The starting design is an 84-residue helical minibinder that lays its second and third helices against the target, an archaeal signal transduction protein. All structures here are models, and every binding outcome is predicted from them rather than measured.

Target sequence: MKVGEVMTKNVITLRPDMTVKEAMEILVKNNIGGAPVTVNGKLVGIVTQRDLLSYLDMAYKRQGWIFIPTPFDIIEVPKLTALPYEKFTEIYEKFGQERIENVMQKKVYFVEPDDDIEDAIQLLGKAKVNRLPVVDKDKNVVGIITRGDILRALAGYKEKK

Starting design: SEEEEENERRLRGALRRARRLLRAARRAERRGELRDPDVAESLLEQAFSILRVARSLPNSDRANQVYAVLAKVMAIVLSPDDNQ

On binder helix 2, E41, L44, E45 and F48 gather around target F88, while R52 forms a salt bridge with target D57. Helix 3 runs across target V28, Q49, R50 and Y92. All mutations are in the binder, and each variant is compared with the reference, the best design up to that point.

## Variant 1

The mutations are N to T at position 59, a loop site grazing target N130, and N to Q at position 64, which hydrogen-bonds to that residue from helix 3. Assuming the binder acquires both, the complex is predicted to be far less stable. No reliable pose emerges. The longer glutamine may misplace the hydrogen-bonding amide.

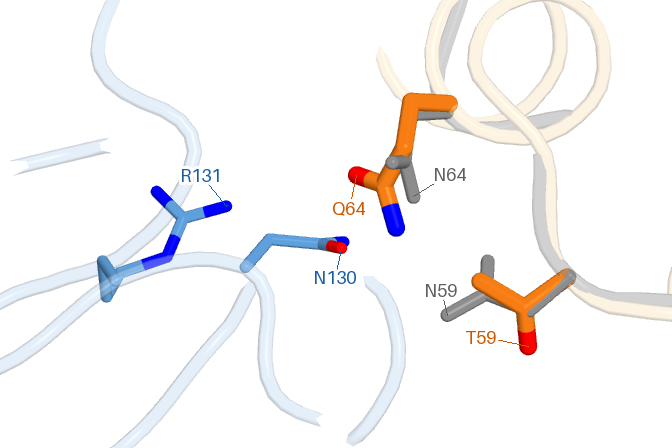
T59 and Q64 on the reference pose near target N130 and R131, with old side chains gray, new ones orange and target residues blue. These views use one predicted model apiece and draw its polar contacts as dashes; the discussion ignores those that don't recur across predictions.

## Variant 2

Helix 2 takes P to A at position 37, E to N at 45 and F to I at 48. P37 has no consistent partner, E45 touches target F88, and F48 meets target L56, D57 and F88. For this binder, predicted association is strongly disfavored relative to the reference. Its placement is uncertain, but branched isoleucine may fill the ring's space poorly.

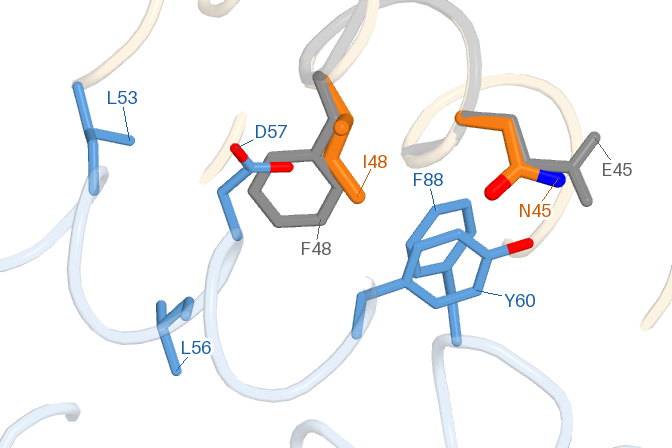
I48 and N45 on the reference pose, near target L56, D57 and F88.

## Variant 3

E to M at position 41 replaces a contact with target K87 and F88, and A to T at position 71 enlarges one with target Q49. Given both, the binder is predicted to bind far worse. No dependable pose results. Methionine cannot keep glutamate's hydrogen bond to the target F88 backbone, which may contribute.

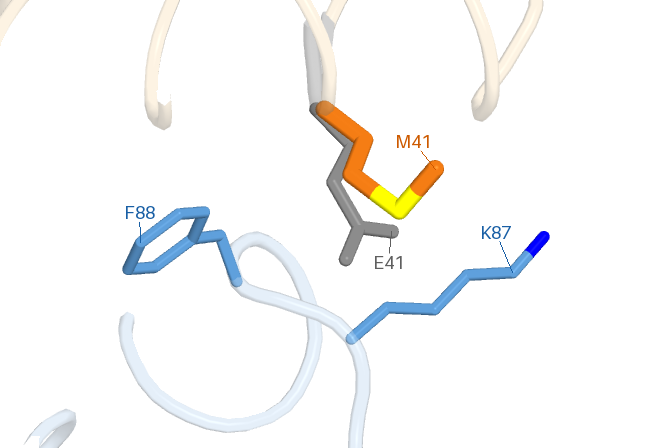
M41 on the reference pose, beside target K87 and F88.

## Variant 4

F to N at position 48 replaces the ring against target L56, D57 and F88, while P to S at position 80 alters a loop brushing target K21. With these, the modeled complex is much less stable. Its geometry is unresolved, though a small amide probably substitutes poorly for nonpolar packing.

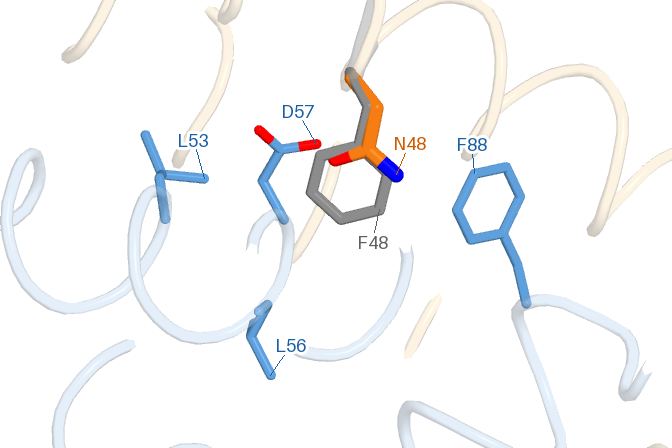
N48 on the reference pose, among target L53, L56, D57 and F88.

## Variant 5

F to Y at position 48 and R to W at position 52 change two residues resting on target D57. Predicted association falls far below that of the reference. The binder has no clear placement. Tryptophan cannot form the salt bridge, and two enlarged neighbors may crowd the surface.

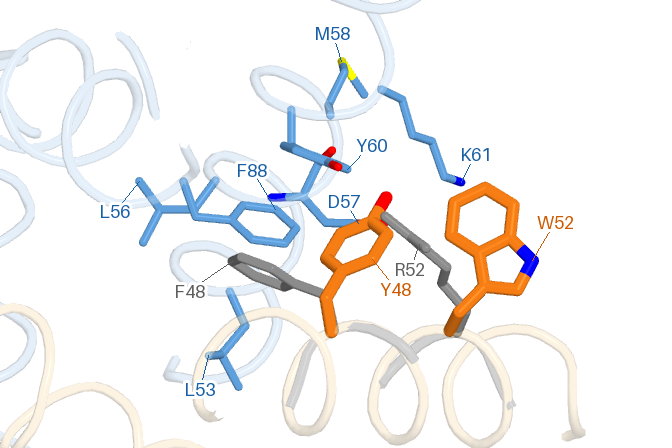
Y48 and W52 on the reference pose, near target D57, Y60, K61 and F88.

## Variant 6

E to H at position 45 and F to M at position 48 alter two contacts with target F88. So changed, the binder is expected to bind worse. The pose is uncertain, but flexible methionine may recover only part of the ring's packing.

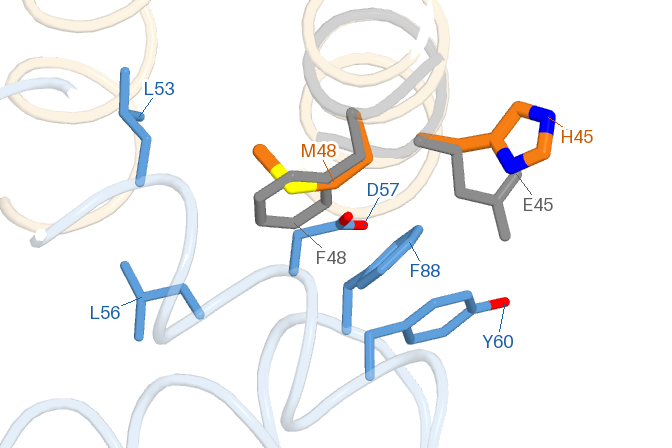
M48 and H45 on the reference pose, near target L56, Y60 and F88.

## Variant 7

R to K at position 52 changes the partner of target D57, and A to D at position 68 adds charge where alanine skims target Q49. With both, the complex is expected to be far less stable. No trustworthy pose is found. Since lysine stays positive, burying the new aspartate may be the greater cost.

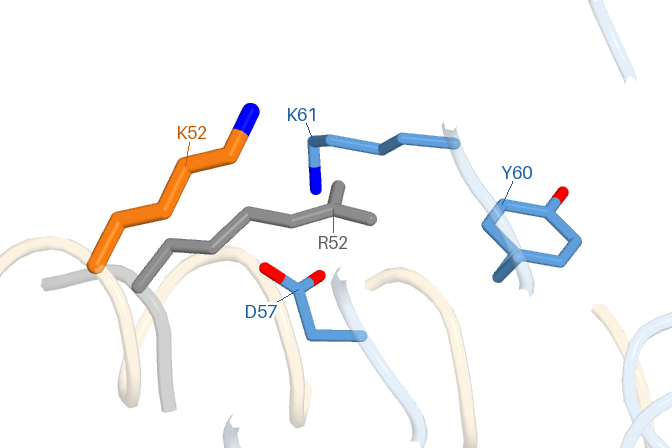
R to K at position 52, with target D57, Y60 and K61.

## Variant 8

Helix 3 takes A to T at position 71, K to R at 72 and A to V at 75. A71 meets target Q49, K72 grazes target V28 and N31, and A75 rests on target V28. For this binder, predicted association is strongly favored, and it becomes the reference.

T71 now reaches target M24, V28 and Q49, R72 lies against target V28, and V75 covers target M24 and E25. The pose shifts, adding a hydrogen bond from the binder's A68 backbone to target Q49, while binder D38 and E41 release target K87. Together, the larger side chains probably fill space over a largely nonpolar patch.

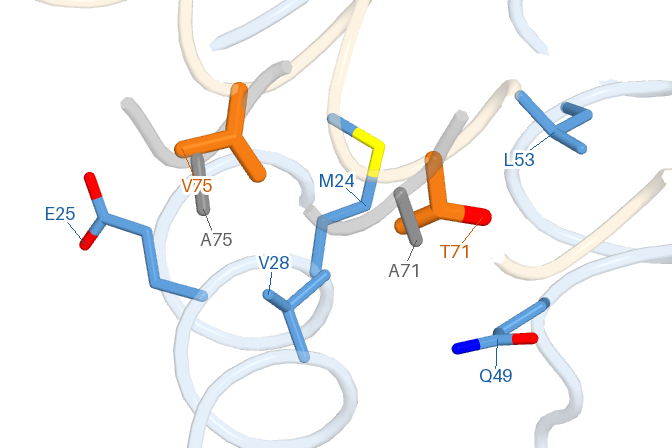
A to T at position 71 and A to V at 75, with target M24, E25, V28 and Q49.

## Variant 9

R to V at position 72 shortens a contact with target V28, and L to W at position 78 enlarges one with target Y92. Given these, the binder is predicted to bind much worse. Its position is unresolved, though tryptophan may be too bulky here.

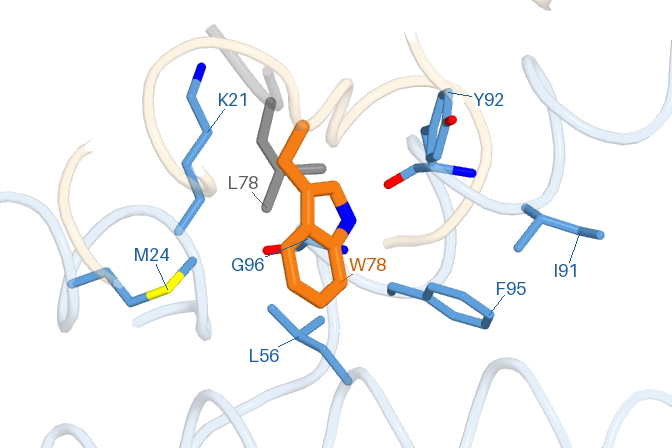
W78 on the reference pose, near target M24, L56, Y92 and F95.

## Variant 10

E to D at position 4 affects a helix 1 site without a steady partner. R to L at position 55 replaces an arginine that hydrogen-bonds to target S54 and lies against target R50. Assuming both, the complex is predicted to be more stable, and this variant becomes the reference.

L55 keeps the contact with target R50, while D4 remains unengaged. The pose shifts, and binder E41 hydrogen-bonds to the backbone of target F88 and T89. Relief of repulsion between the two arginines is the likely benefit.

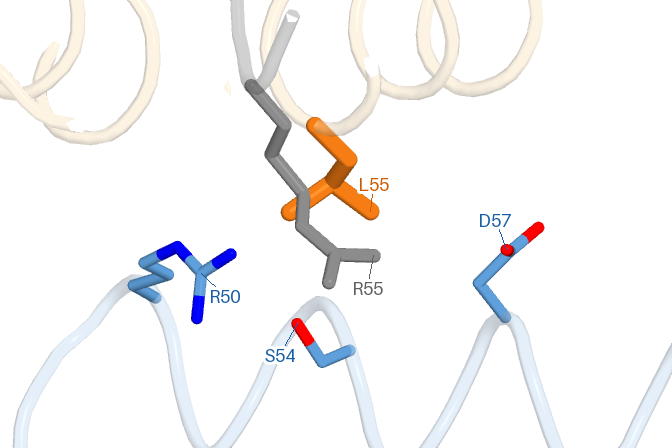
R to L at position 55, with target R50, S54 and D57.

## Variant 11

E to I at position 45 changes a contact with target F88, and N to S at position 64 shortens the hydrogen-bond partner of target N130. Modeled association is disfavored relative to the reference. I45 only brushes target Y60 and E76, and S64 only grazes target Q49, suggesting that neither replaces the lost interactions.

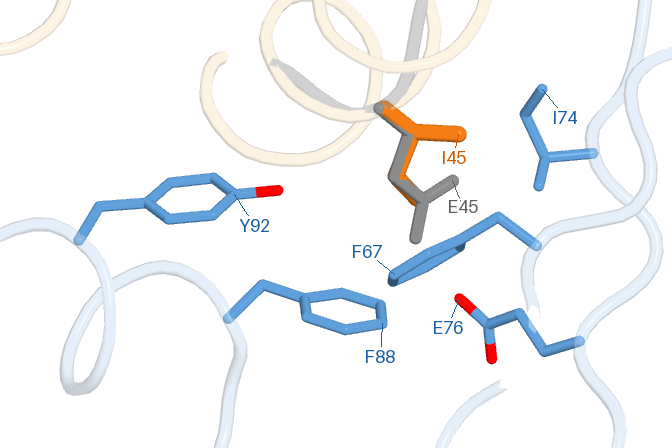
E to I at position 45, with the old binder overlaid on the new pose near target E76 and F88.

## Variant 12

E to I at position 45, beside target F88, accompanies Y to W at position 67, whose tyrosine hydrogen-bonds to target R50 and touches target L53. With this pair, the binder is expected to bind far worse. No firm pose emerges. Tryptophan lacks the hydroxyl and may fit the tyrosine's site poorly.

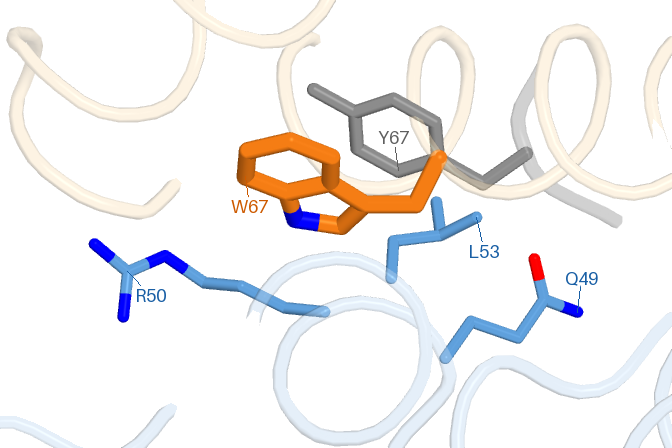
Y to W at position 67, with target Q49, R50 and L53.

## Variant 13

The mutations are R to K at position 52, L to F at 55 and L to K at 78. These sites touch target D57, R50 and the T89 and Y92 pair, respectively. The resulting complex is predicted to be much less stable. Its arrangement is uncertain, but placing a charge in leucine's packing site at 78 is a plausible penalty.

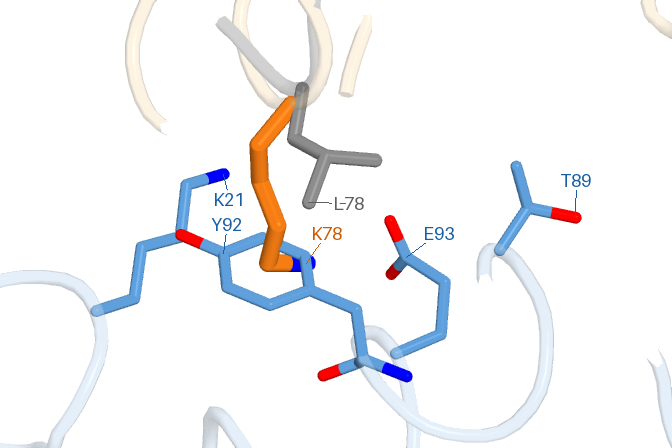
K78 on the reference pose, near target K21, T89, Y92 and E93.

## Variant 14

E to M at position 41 replaces the hydrogen-bond partner of target F88 and T89, and R to K at position 72 alters a contact with target V28. For this binder, predicted association is less favorable than for the reference. M41 nestles against target Y60, Y85 and F88, but K72 hardly reaches target V28, and binder T71 leaves target M24. The new packing apparently does not repay the lost hydrogen bonds and looser helix 3.

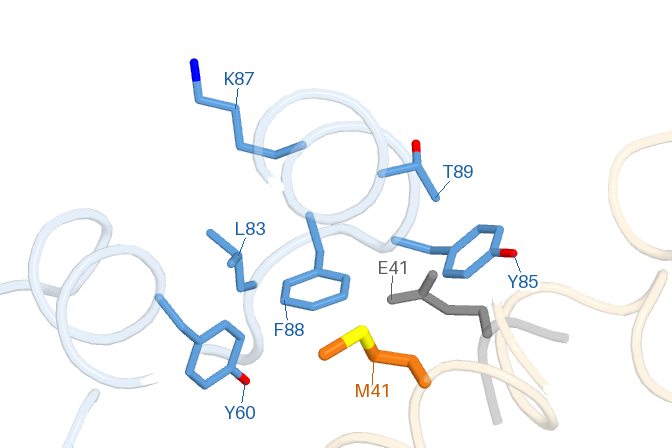
E to M at position 41, with target Y60, Y85, F88 and T89.

## Variant 15

L to F at position 44 and F to L at position 48 move the ring one helical turn. L44 touches target F88 and T89, and F48 touches target L56, D57 and F88. Given the swap, the binder is predicted to bind better, and it becomes the reference.

F44 meets target Y60 and F95, and L48 meets target D57 and Y60. Binder E45 gains a hydrogen bond to target Y60, while binder E41 loses its bonds to the target backbone. The pair probably fits these aromatic residues better, although neither mutation is tested alone.

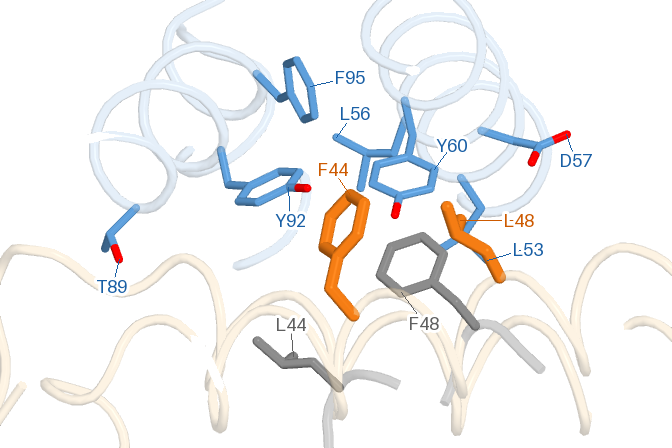
L to F at position 44 and F to L at 48, with target D57, Y60 and F95.

## Variant 16

E to D at position 45 shortens the hydrogen-bond partner of target Y60, and L to N at position 48 changes a contact with target D57 and Y60. With both, the complex is expected to be far less stable. D45 keeps the hydrogen bond, but N48 retains only target D57, pointing to lost nonpolar cover on target Y60 as the likely cause.

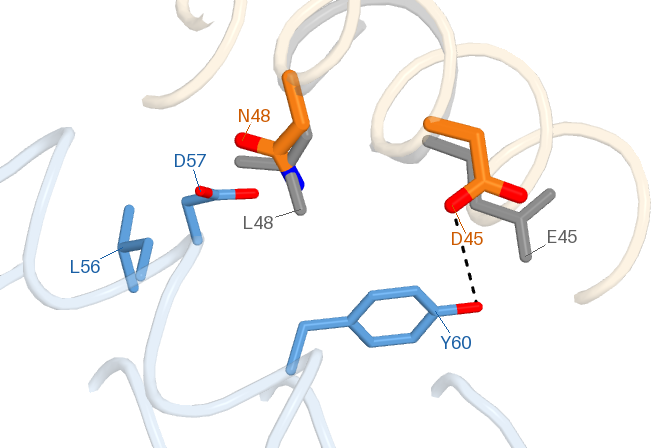
L to N at position 48 and E to D at 45, with target L56, D57 and Y60.

## The final design and the target's preferences

The best design is variant 15, predicted to bind far better than the start, with a confidently modeled interface. Its new residues are D4, F44, L48, L55, T71, R72 and V75.

Final design: SEEDEENERRLRGALRRARRLLRAARRAERRGELRDPDVAESLFEQALSILRVALSLPNSDRANQVYAVLTRVMVIVLSPDDNQ

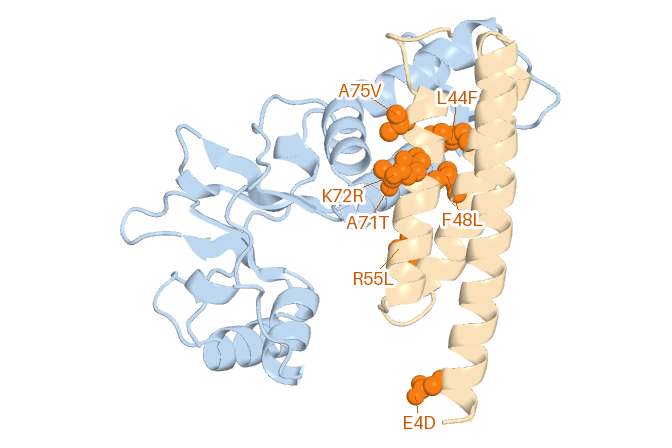
The final complex, with the target pale blue, the binder pale orange and side chains that differ from the start as orange spheres.

On helix 2, the predictions favor an aromatic ring at 44, leucine at 48 and a hydrogen-bond acceptor at 45, all around target Y60. They also favor arginine at 52 for target D57 and an uncharged, medium-sized residue at 55 beside target R50. On helix 3, they favor tyrosine at 67 for target R50, small branched side chains at 71 and 75 over target M24, arginine at 72 on target V28, and leucine at 78 against target L56 and Y92.

Because mutations always come in groups, these single-site preferences are inferences. The predictions argue against a small polar residue at 48, a positive charge at 55, an acid at 68, tryptophan at 52, 67 or 78, and lysine at 78.